An aspartate sits where a run of small hydrophobic side chains meets acidic ones on the target, a heavy-metal-associated domain-containing protein from Microbacteriaceae. The binder is a nanobody that covers this patch. Every structure and outcome here is computed, and none is measured.

Target: MQTQFTIAGMHCAHCEGRIQREVGAIEGVSEVSSDYRTGIVIVTSAKTVPTVAFAAAVDEAGYDLLDV

Starting nanobody: QVQLVESGGGLVQAGGSLRLSCAASGATASLRIITWFRQAPGKEREFVAAVLLRSGFTTYLPSVKGRFTISRDNAKNTVYLQMSSLKPEDTAVYYCGGARRARGDEVEDYDYWGQGTQVTVSS

Co-folded model of the target and the binder:
């Protein structure tokens, strides 16, 4: 399944590594695609991931979750 | 080394309002998230609402969204749960949980717990 959300504060391509690592570490996540220009993150997962887990990963990476 | 204390529970009629408080003390600079859970008789503890303390991001259990509002006062190290349009199914012991790292919406994701405050909604 795929989940899409938008983050704020990611302004360069190297910044995507932190998001991909933190979101990719969530249990059940198999793929993370991100675009620093739009702030859009698309997550492929084997199960439903609760919103607070996405928010937690984004916060750990140093950014703000805008919506899910 | 973080202590959480809930307050504000009580008995209220359906349609009424209550404001719960979660006061944090001790090494509070280490907290990243405070979350309200509730436990109704015979049920498991259920996520209600969370706030990330750095960003202010909030999220809610779908059944309470629009009726409950979580907020923070970082100066007082206190998180509030404003409950409105209360229903009998909201009857539960409400707990605040805190964590040094935000992880998820499960009880196991939280490091610190208060003792709980009873909310009873009568019809």
């Amino acid at each position: 399944m795929q989940t899409q959300f938008t983050i704020a504060g990611m302004h360069c391509a190297h910044c995507e590594g932190r998001i991909q690592r933190e979101v990719g570490a969530i249990e059940g996540v198999s793929e993370v695609s991100s675009d620093y220009r739009t702030g859009i993150v698309i997550v492929t997962s084997a199960k439903t991931v609760p919103t607070v887990a996405f928010a937690a990963a984004v916060d750990e990476a140093g950014y703000d979750l805008l919506d899910v | 080394q973080v202590q959480l204390v809930e307050s504000g529970g009580g008995l209220v009629q359906a349609g009424g309002s209550l404001r719960l408080s979660c006061a944090a003390s001790g090494a509070t600079a280490s907290l990243r998230i405070i979350t309200w859970f509730r436990q109704a008789p015979g049920k498991e503890r259920e996520f209600v609402a969370a706030v990330l303390l750095r960003s202010g991001f909030t999220t809610y259990l779908p059944s309470v969204k629009g009726r409950f509002t979580i907020s923070r006062d970082n100066a007082k190290n206190t998180v509030y749960l404003q409950m409105s349009s209360l229903k009998p199914e909201d009857t539960a012991v409400y707990y605040c949980g805190g964590a040094r790292r935000a992880r998820g919406d499960e009880v196991e994701d939280y490091d610190y717990w208060g003792q709980g405050t009873q909310v009873t909604v009568s019809s």

Numbering is sequential along each chain. Mutations are always in the binder, and each mutant is compared with the parent, the best design so far. They carry forward only where stated.

## R54L+R101T

Problem: Binder Arg54 forms salt bridges with target Asp59 and Asp64 and hydrogen-bonds to the Tyr63 backbone. Binder Arg101 pairs with target Glu22 and touches Glu60. Which binds more strongly, R54L+R101T or the parent?

Solution: The parent, by prediction. The mutant cannot be placed reliably. Losing charge pairs probably hurts, though the two mutations cannot be separated.

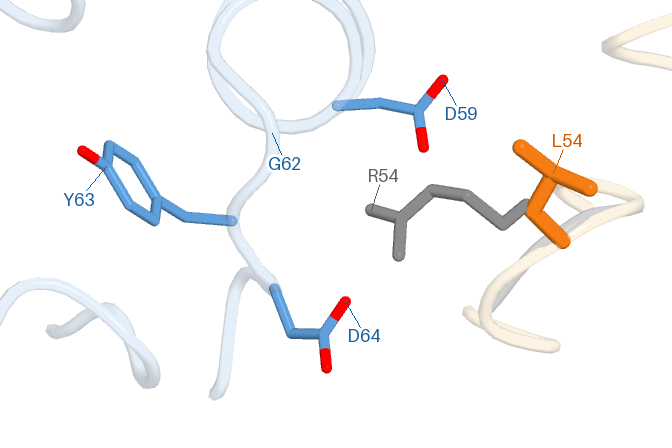
R54L overlaid on the parent's pose near target Asp59, Tyr63 and Asp64, with the old side chain gray, the new one orange and target residues blue. Dashes in these pictures mark polar contacts in a single prediction; only those that persist from model to model count as bonds in the text.

## R101H

Problem: Binder Arg101, in CDR3, meets target Glu22 and Glu60. What is R101H likely to do to binding?

Solution: Likely nothing, as modelled. Histidine makes no lasting contact, so the salt bridge seems dispensable in this parent.

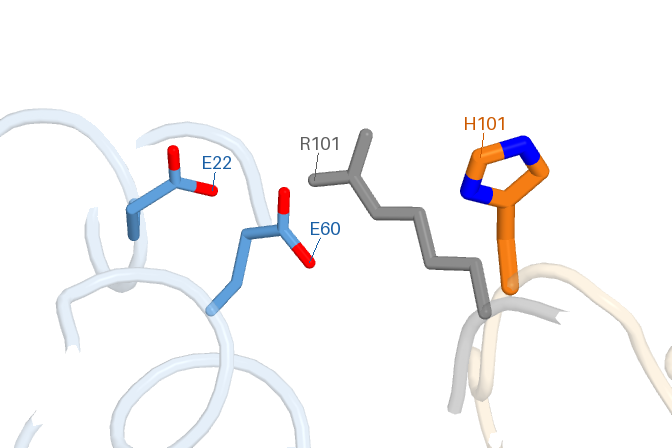
R101H beside target Glu22 and Glu60.

## R54K+F57S

Problem: In CDR2, Arg54 pairs with the target aspartates, while Phe57 lies against target Thr51, Ala55 and Leu65. Is binding gained or reduced with R54K+F57S?

Solution: Predicted binding is reduced, and the mutant's placement is uncertain. Lysine keeps the charge but lacks arginine's spread of hydrogen-bond donors, and serine cannot cover a hydrophobic patch. Either could be responsible.

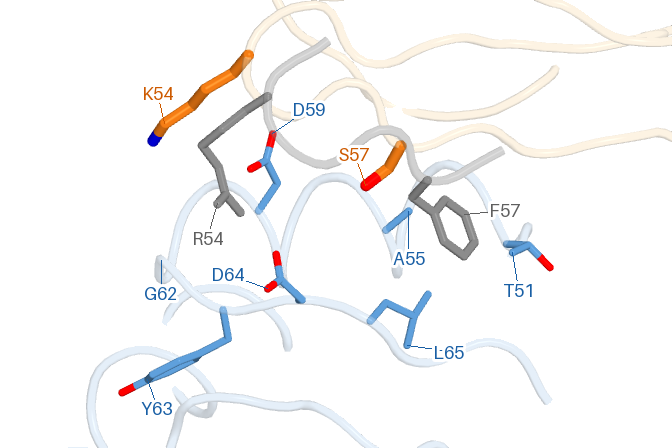
R54K+F57S with target Thr51, Ala55, Asp59, Asp64 and Leu65.

## G104S

Problem: Binder Gly104 grazes target Val52 and Ala53. What would you anticipate from G104S?

Solution: Essentially no change in computed binding. Serine brushes the same residues and target Pro50, while binder Ala102 loses target Ala56 and binder Asp105 loses target Val52. A small side chain apparently fits.

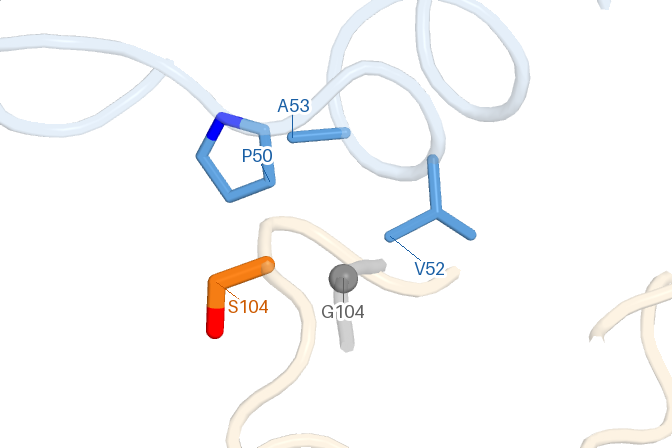
G104S near target Pro50, Val52 and Ala53.

## Y110I

Problem: Binder Tyr110 only skims target Val52. After Y110I, does the binder attach better than before?

Solution: No, it is predicted to attach far less well, with no dependable pose. So light a contact does not explain this. The ring may support the shape of CDR3.

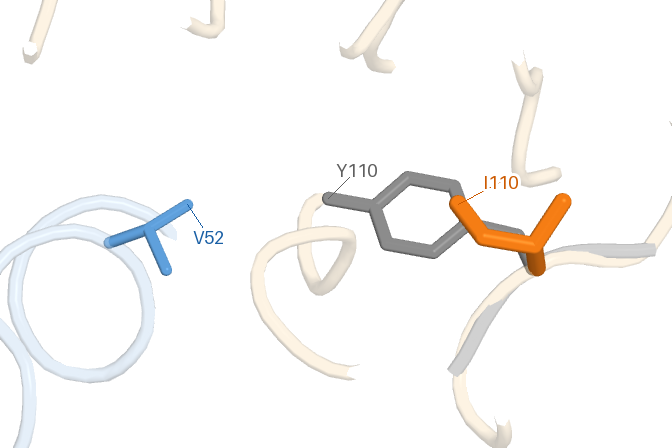
Y110I overlaid on the parent's pose beside target Val52.

## G104N+Y110A

Problem: Binder Gly104 and Tyr110 both brush target Val52, and the glycine also grazes Ala53. Does G104N+Y110A push affinity up or down?

Solution: Predicted affinity goes sharply down, and no clear binding mode emerges. Losing the tyrosine could be enough, although asparagine may contribute.

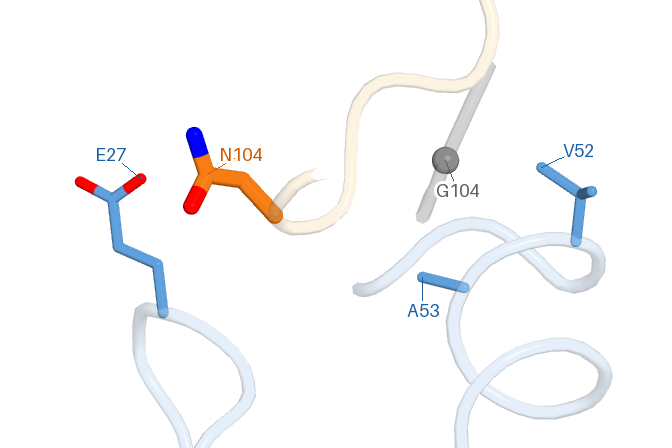
G104N overlaid on the parent's pose near target Glu27, Val52 and Ala53.

## T28D

Problem: Binder Thr28, in CDR1, has no consistent contact with the target. How does T28D rank against the parent?

Solution: They look equivalent in predicted binding. Aspartate also finds no partner, although binder Leu52 loses its contact with target Asp59. The new charge is probably too distant to matter.

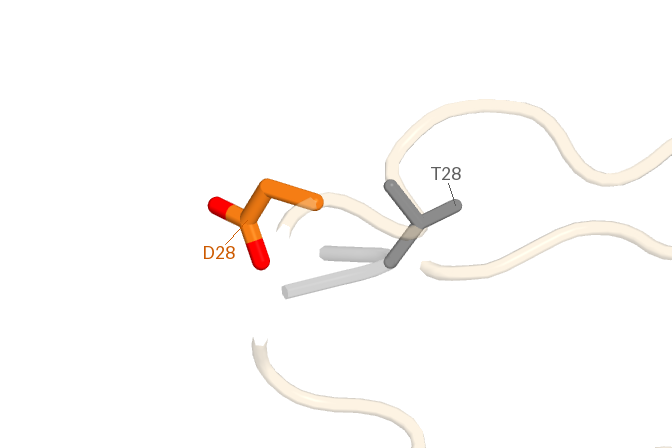
T28D, with no target residue close enough to draw.

## L52V

Problem: Binder Leu52, in CDR2, rests against target Ala55 and Asp59. What is L52V likely to do to binding?

Solution: It is predicted to enhance it, and this mutant becomes the parent. Valine keeps both contacts. Binder Ile33 gains target Val52 and Ala56, and binder Thr59 gains target Thr51, while binder Ala102 and Asp105 lose target Ala56 and Val52, respectively. The shorter side chain may let its neighbors settle closer to the helix.

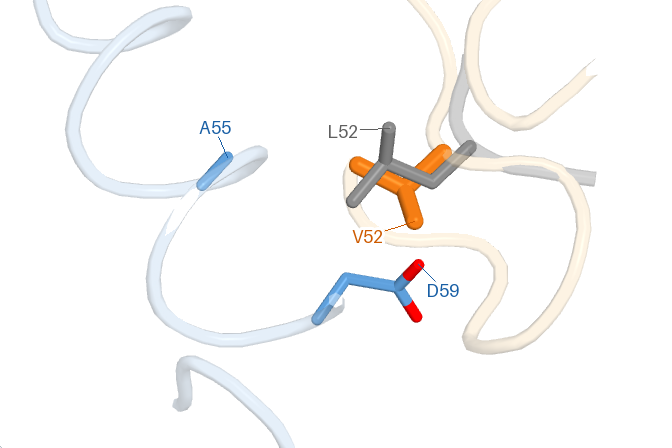
L52V against target Ala55 and Asp59.

## R101Y+Y110S

Problem: Binder Arg101 now pairs with both target Glu22 and Glu60, and binder Tyr110 skims target Val52. Is binding gained or reduced with R101Y+Y110S?

Solution: Greatly reduced, by prediction, with no reliable placement. This fits a supporting role for Tyr110, but the lost charge may also count.

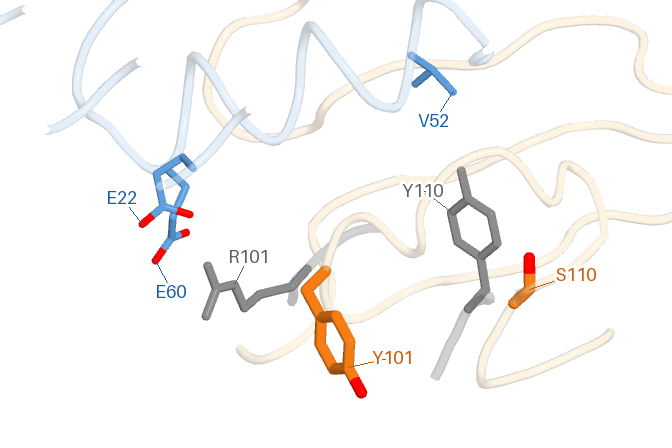
R101Y+Y110S with target Glu22, Val52 and Glu60.

## R103W

Problem: Binder Arg103, in CDR3, makes only glancing contact with target Ala53. What would you anticipate from R103W?

Solution: A large improvement in predicted binding, so R103W joins L52V in the parent. Tryptophan lies against target Ala25 and Ile26. Binder Arg101 gains a hydrogen bond to the target Glu22 backbone and contact with Ala57, but loses its Glu60 salt bridge. Burying more hydrophobic surface probably drives the gain.

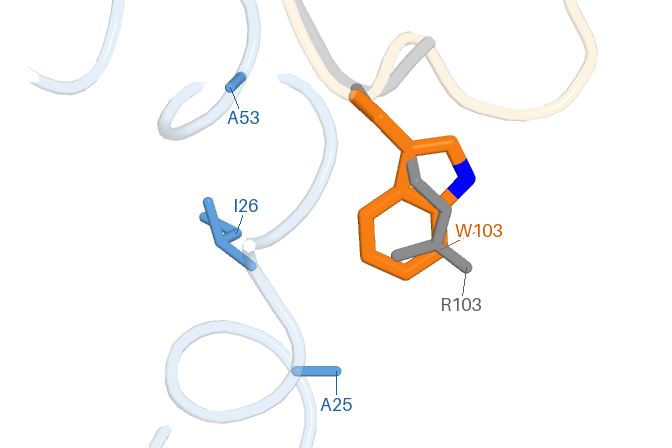
R103W with target Ala25, Ile26 and Ala53.

## A102L

Problem: Binder Ala102 lightly touches target Val52, Ala53 and Ala56. Does the binder attach better after A102L?

Solution: No, it is expected to attach much less well. Leucine presses against target Val52, which loses its contact with binder Ala50. The longer side chain may crowd the interface.

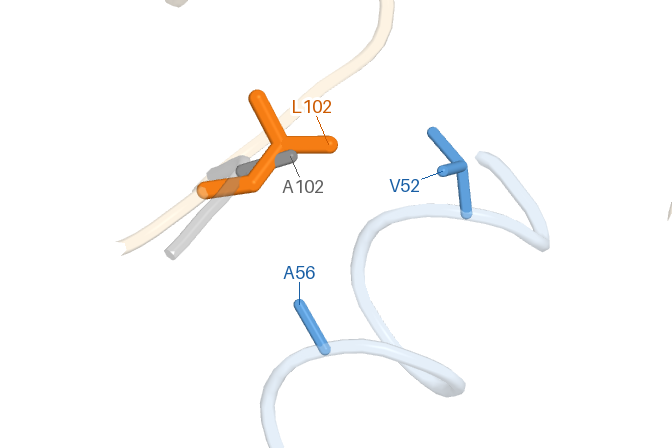
A102L beside target Val52 and Ala56.

## R54T+D105V

Problem: Binder Arg54 holds target Asp59, Asp64 and the Tyr63 backbone, while binder Asp105 rests on target Pro50. Does R54T+D105V push affinity up or down?

Solution: Far down, as computed, and the pose is unresolved. Threonine cannot form the salt bridges, which is a plausible cause, but D105V may share the blame.

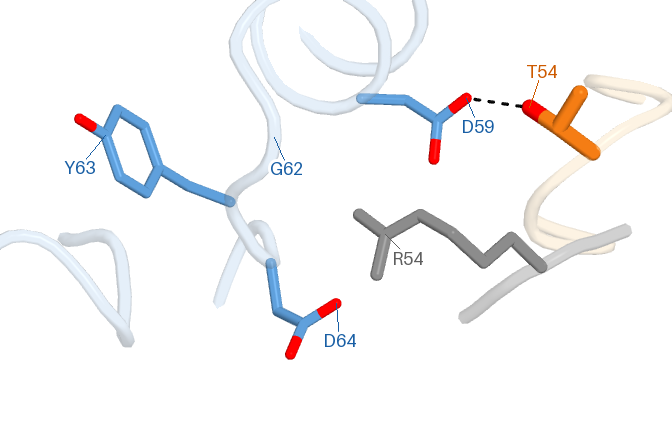
R54T near target Asp59, Tyr63 and Asp64.

## S55R

Problem: Binder Ser55 just reaches target Asp64. Which binds more strongly, S55R or the parent?

Solution: The parent, by a wide predicted margin. The mutant has no trustworthy pose to explain why. Despite the nearby acids, another arginine might crowd or repel binder Arg54.

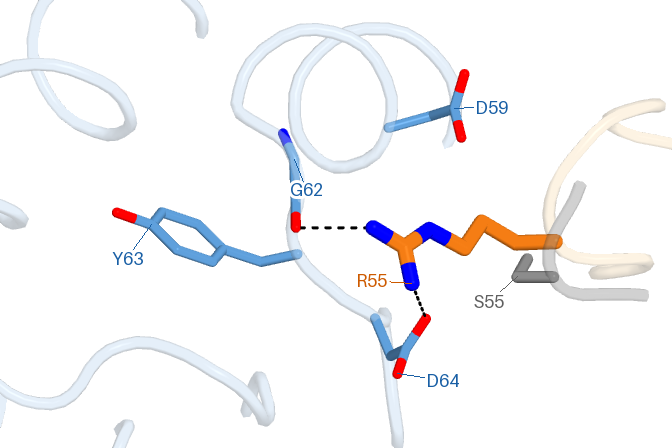
S55R near target Asp59, Tyr63 and Asp64.

## R101K

Problem: Binder Arg101 engages both the side chain and backbone of target Glu22 and touches Ala57. What is R101K likely to do to binding?

Solution: It is predicted to diminish it greatly. Lysine holds no stable contact, and binder Trp103 loses target Ala25 and Ile26. Since histidine is tolerated before R103W, arginine may matter now because it helps seat the tryptophan.

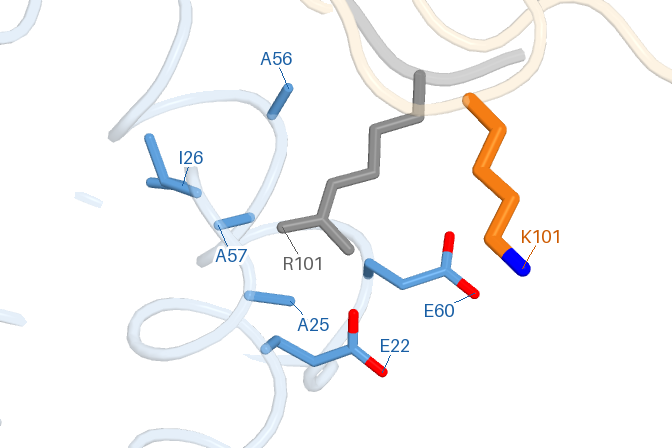
R101K with target Glu22, Ala25, Ile26, Ala57 and Glu60.

## G104L

Problem: Binder Gly104 brushes target Pro50, Val52 and Ala53. Is binding gained or reduced with G104L?

Solution: Modelled binding is much reduced, with no convincing placement. Serine is tolerated in the starting design, so leucine's bulk is a likelier cause than a strict need for glycine.

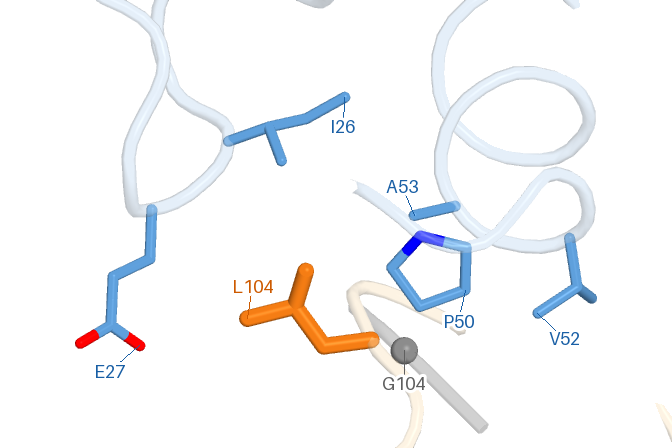
G104L near target Ile26, Pro50, Val52 and Ala53.

## R32Q+A102V

Problem: Binder Arg32 forms salt bridges with target Asp59 and Glu60 and hydrogen-bonds to the Asp59 backbone. Binder Ala102 grazes target Val52, Ala53 and Ala56. What would you anticipate from R32Q+A102V?

Solution: An improvement in predicted binding, and both mutations are kept. Glutamine touches target Ala56 and hydrogen-bonds to its backbone and to Asp59. Binder Val102 meets target Val52. Binder Ala50 loses that valine, binder Val52 loses target Ala55, and binder Arg101 loses its backbone hydrogen bond. Glutamine may suit the helix surface, and valine may fit where leucine does not, but neither can be credited alone.

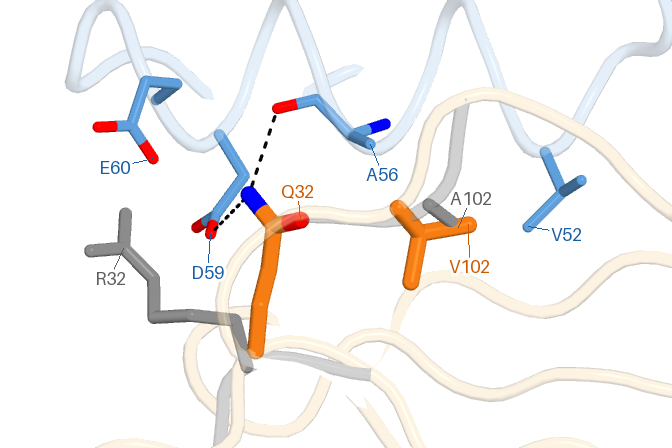
R32Q+A102V with target Val52, Ala56, Asp59 and Glu60.

## The resulting design

The best design carries R32Q+L52V+A102V+R103W. It is predicted to bind far better than the start, and its interface is modelled with confidence.

Final nanobody: QVQLVESGGGLVQAGGSLRLSCAASGATASLQIITWFRQAPGKEREFVAAVVLRSGFTTYLPSVKGRFTISRDNAKNTVYLQMSSLKPEDTAVYYCGGARRVWGDEVEDYDYWGQGTQVTVSS

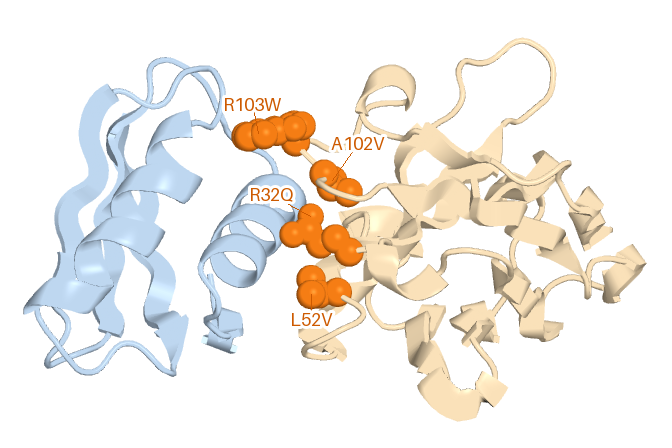
The final complex, with the target pale blue, the binder pale orange and the side chains changed from the start as orange spheres.

## What does this target want?

The predictions favor hydrophobic cover of the target's helices, flanked by arginines. Binder Ile33, Phe47, Thr59 and Val102 surround target Val52. Binder Phe57 covers target Thr51, Ala55 and Leu65, and a tryptophan at binder position 103 reaches target Ala25 and Ile26. Binder Arg54 pairs with target Asp59 and Asp64, and binder Arg101 with target Glu22.

They also favor a compact valine at binder position 52, and glutamine at 32 together with valine at 102. They disfavor leucine at 102 or 104, arginine at 55, and lysine at 101 once Trp103 is present. Every mutant lacking binder Arg54 is predicted to bind less well, though that residue is never changed alone. The predictions also favor keeping binder Tyr110, however little it touches the target.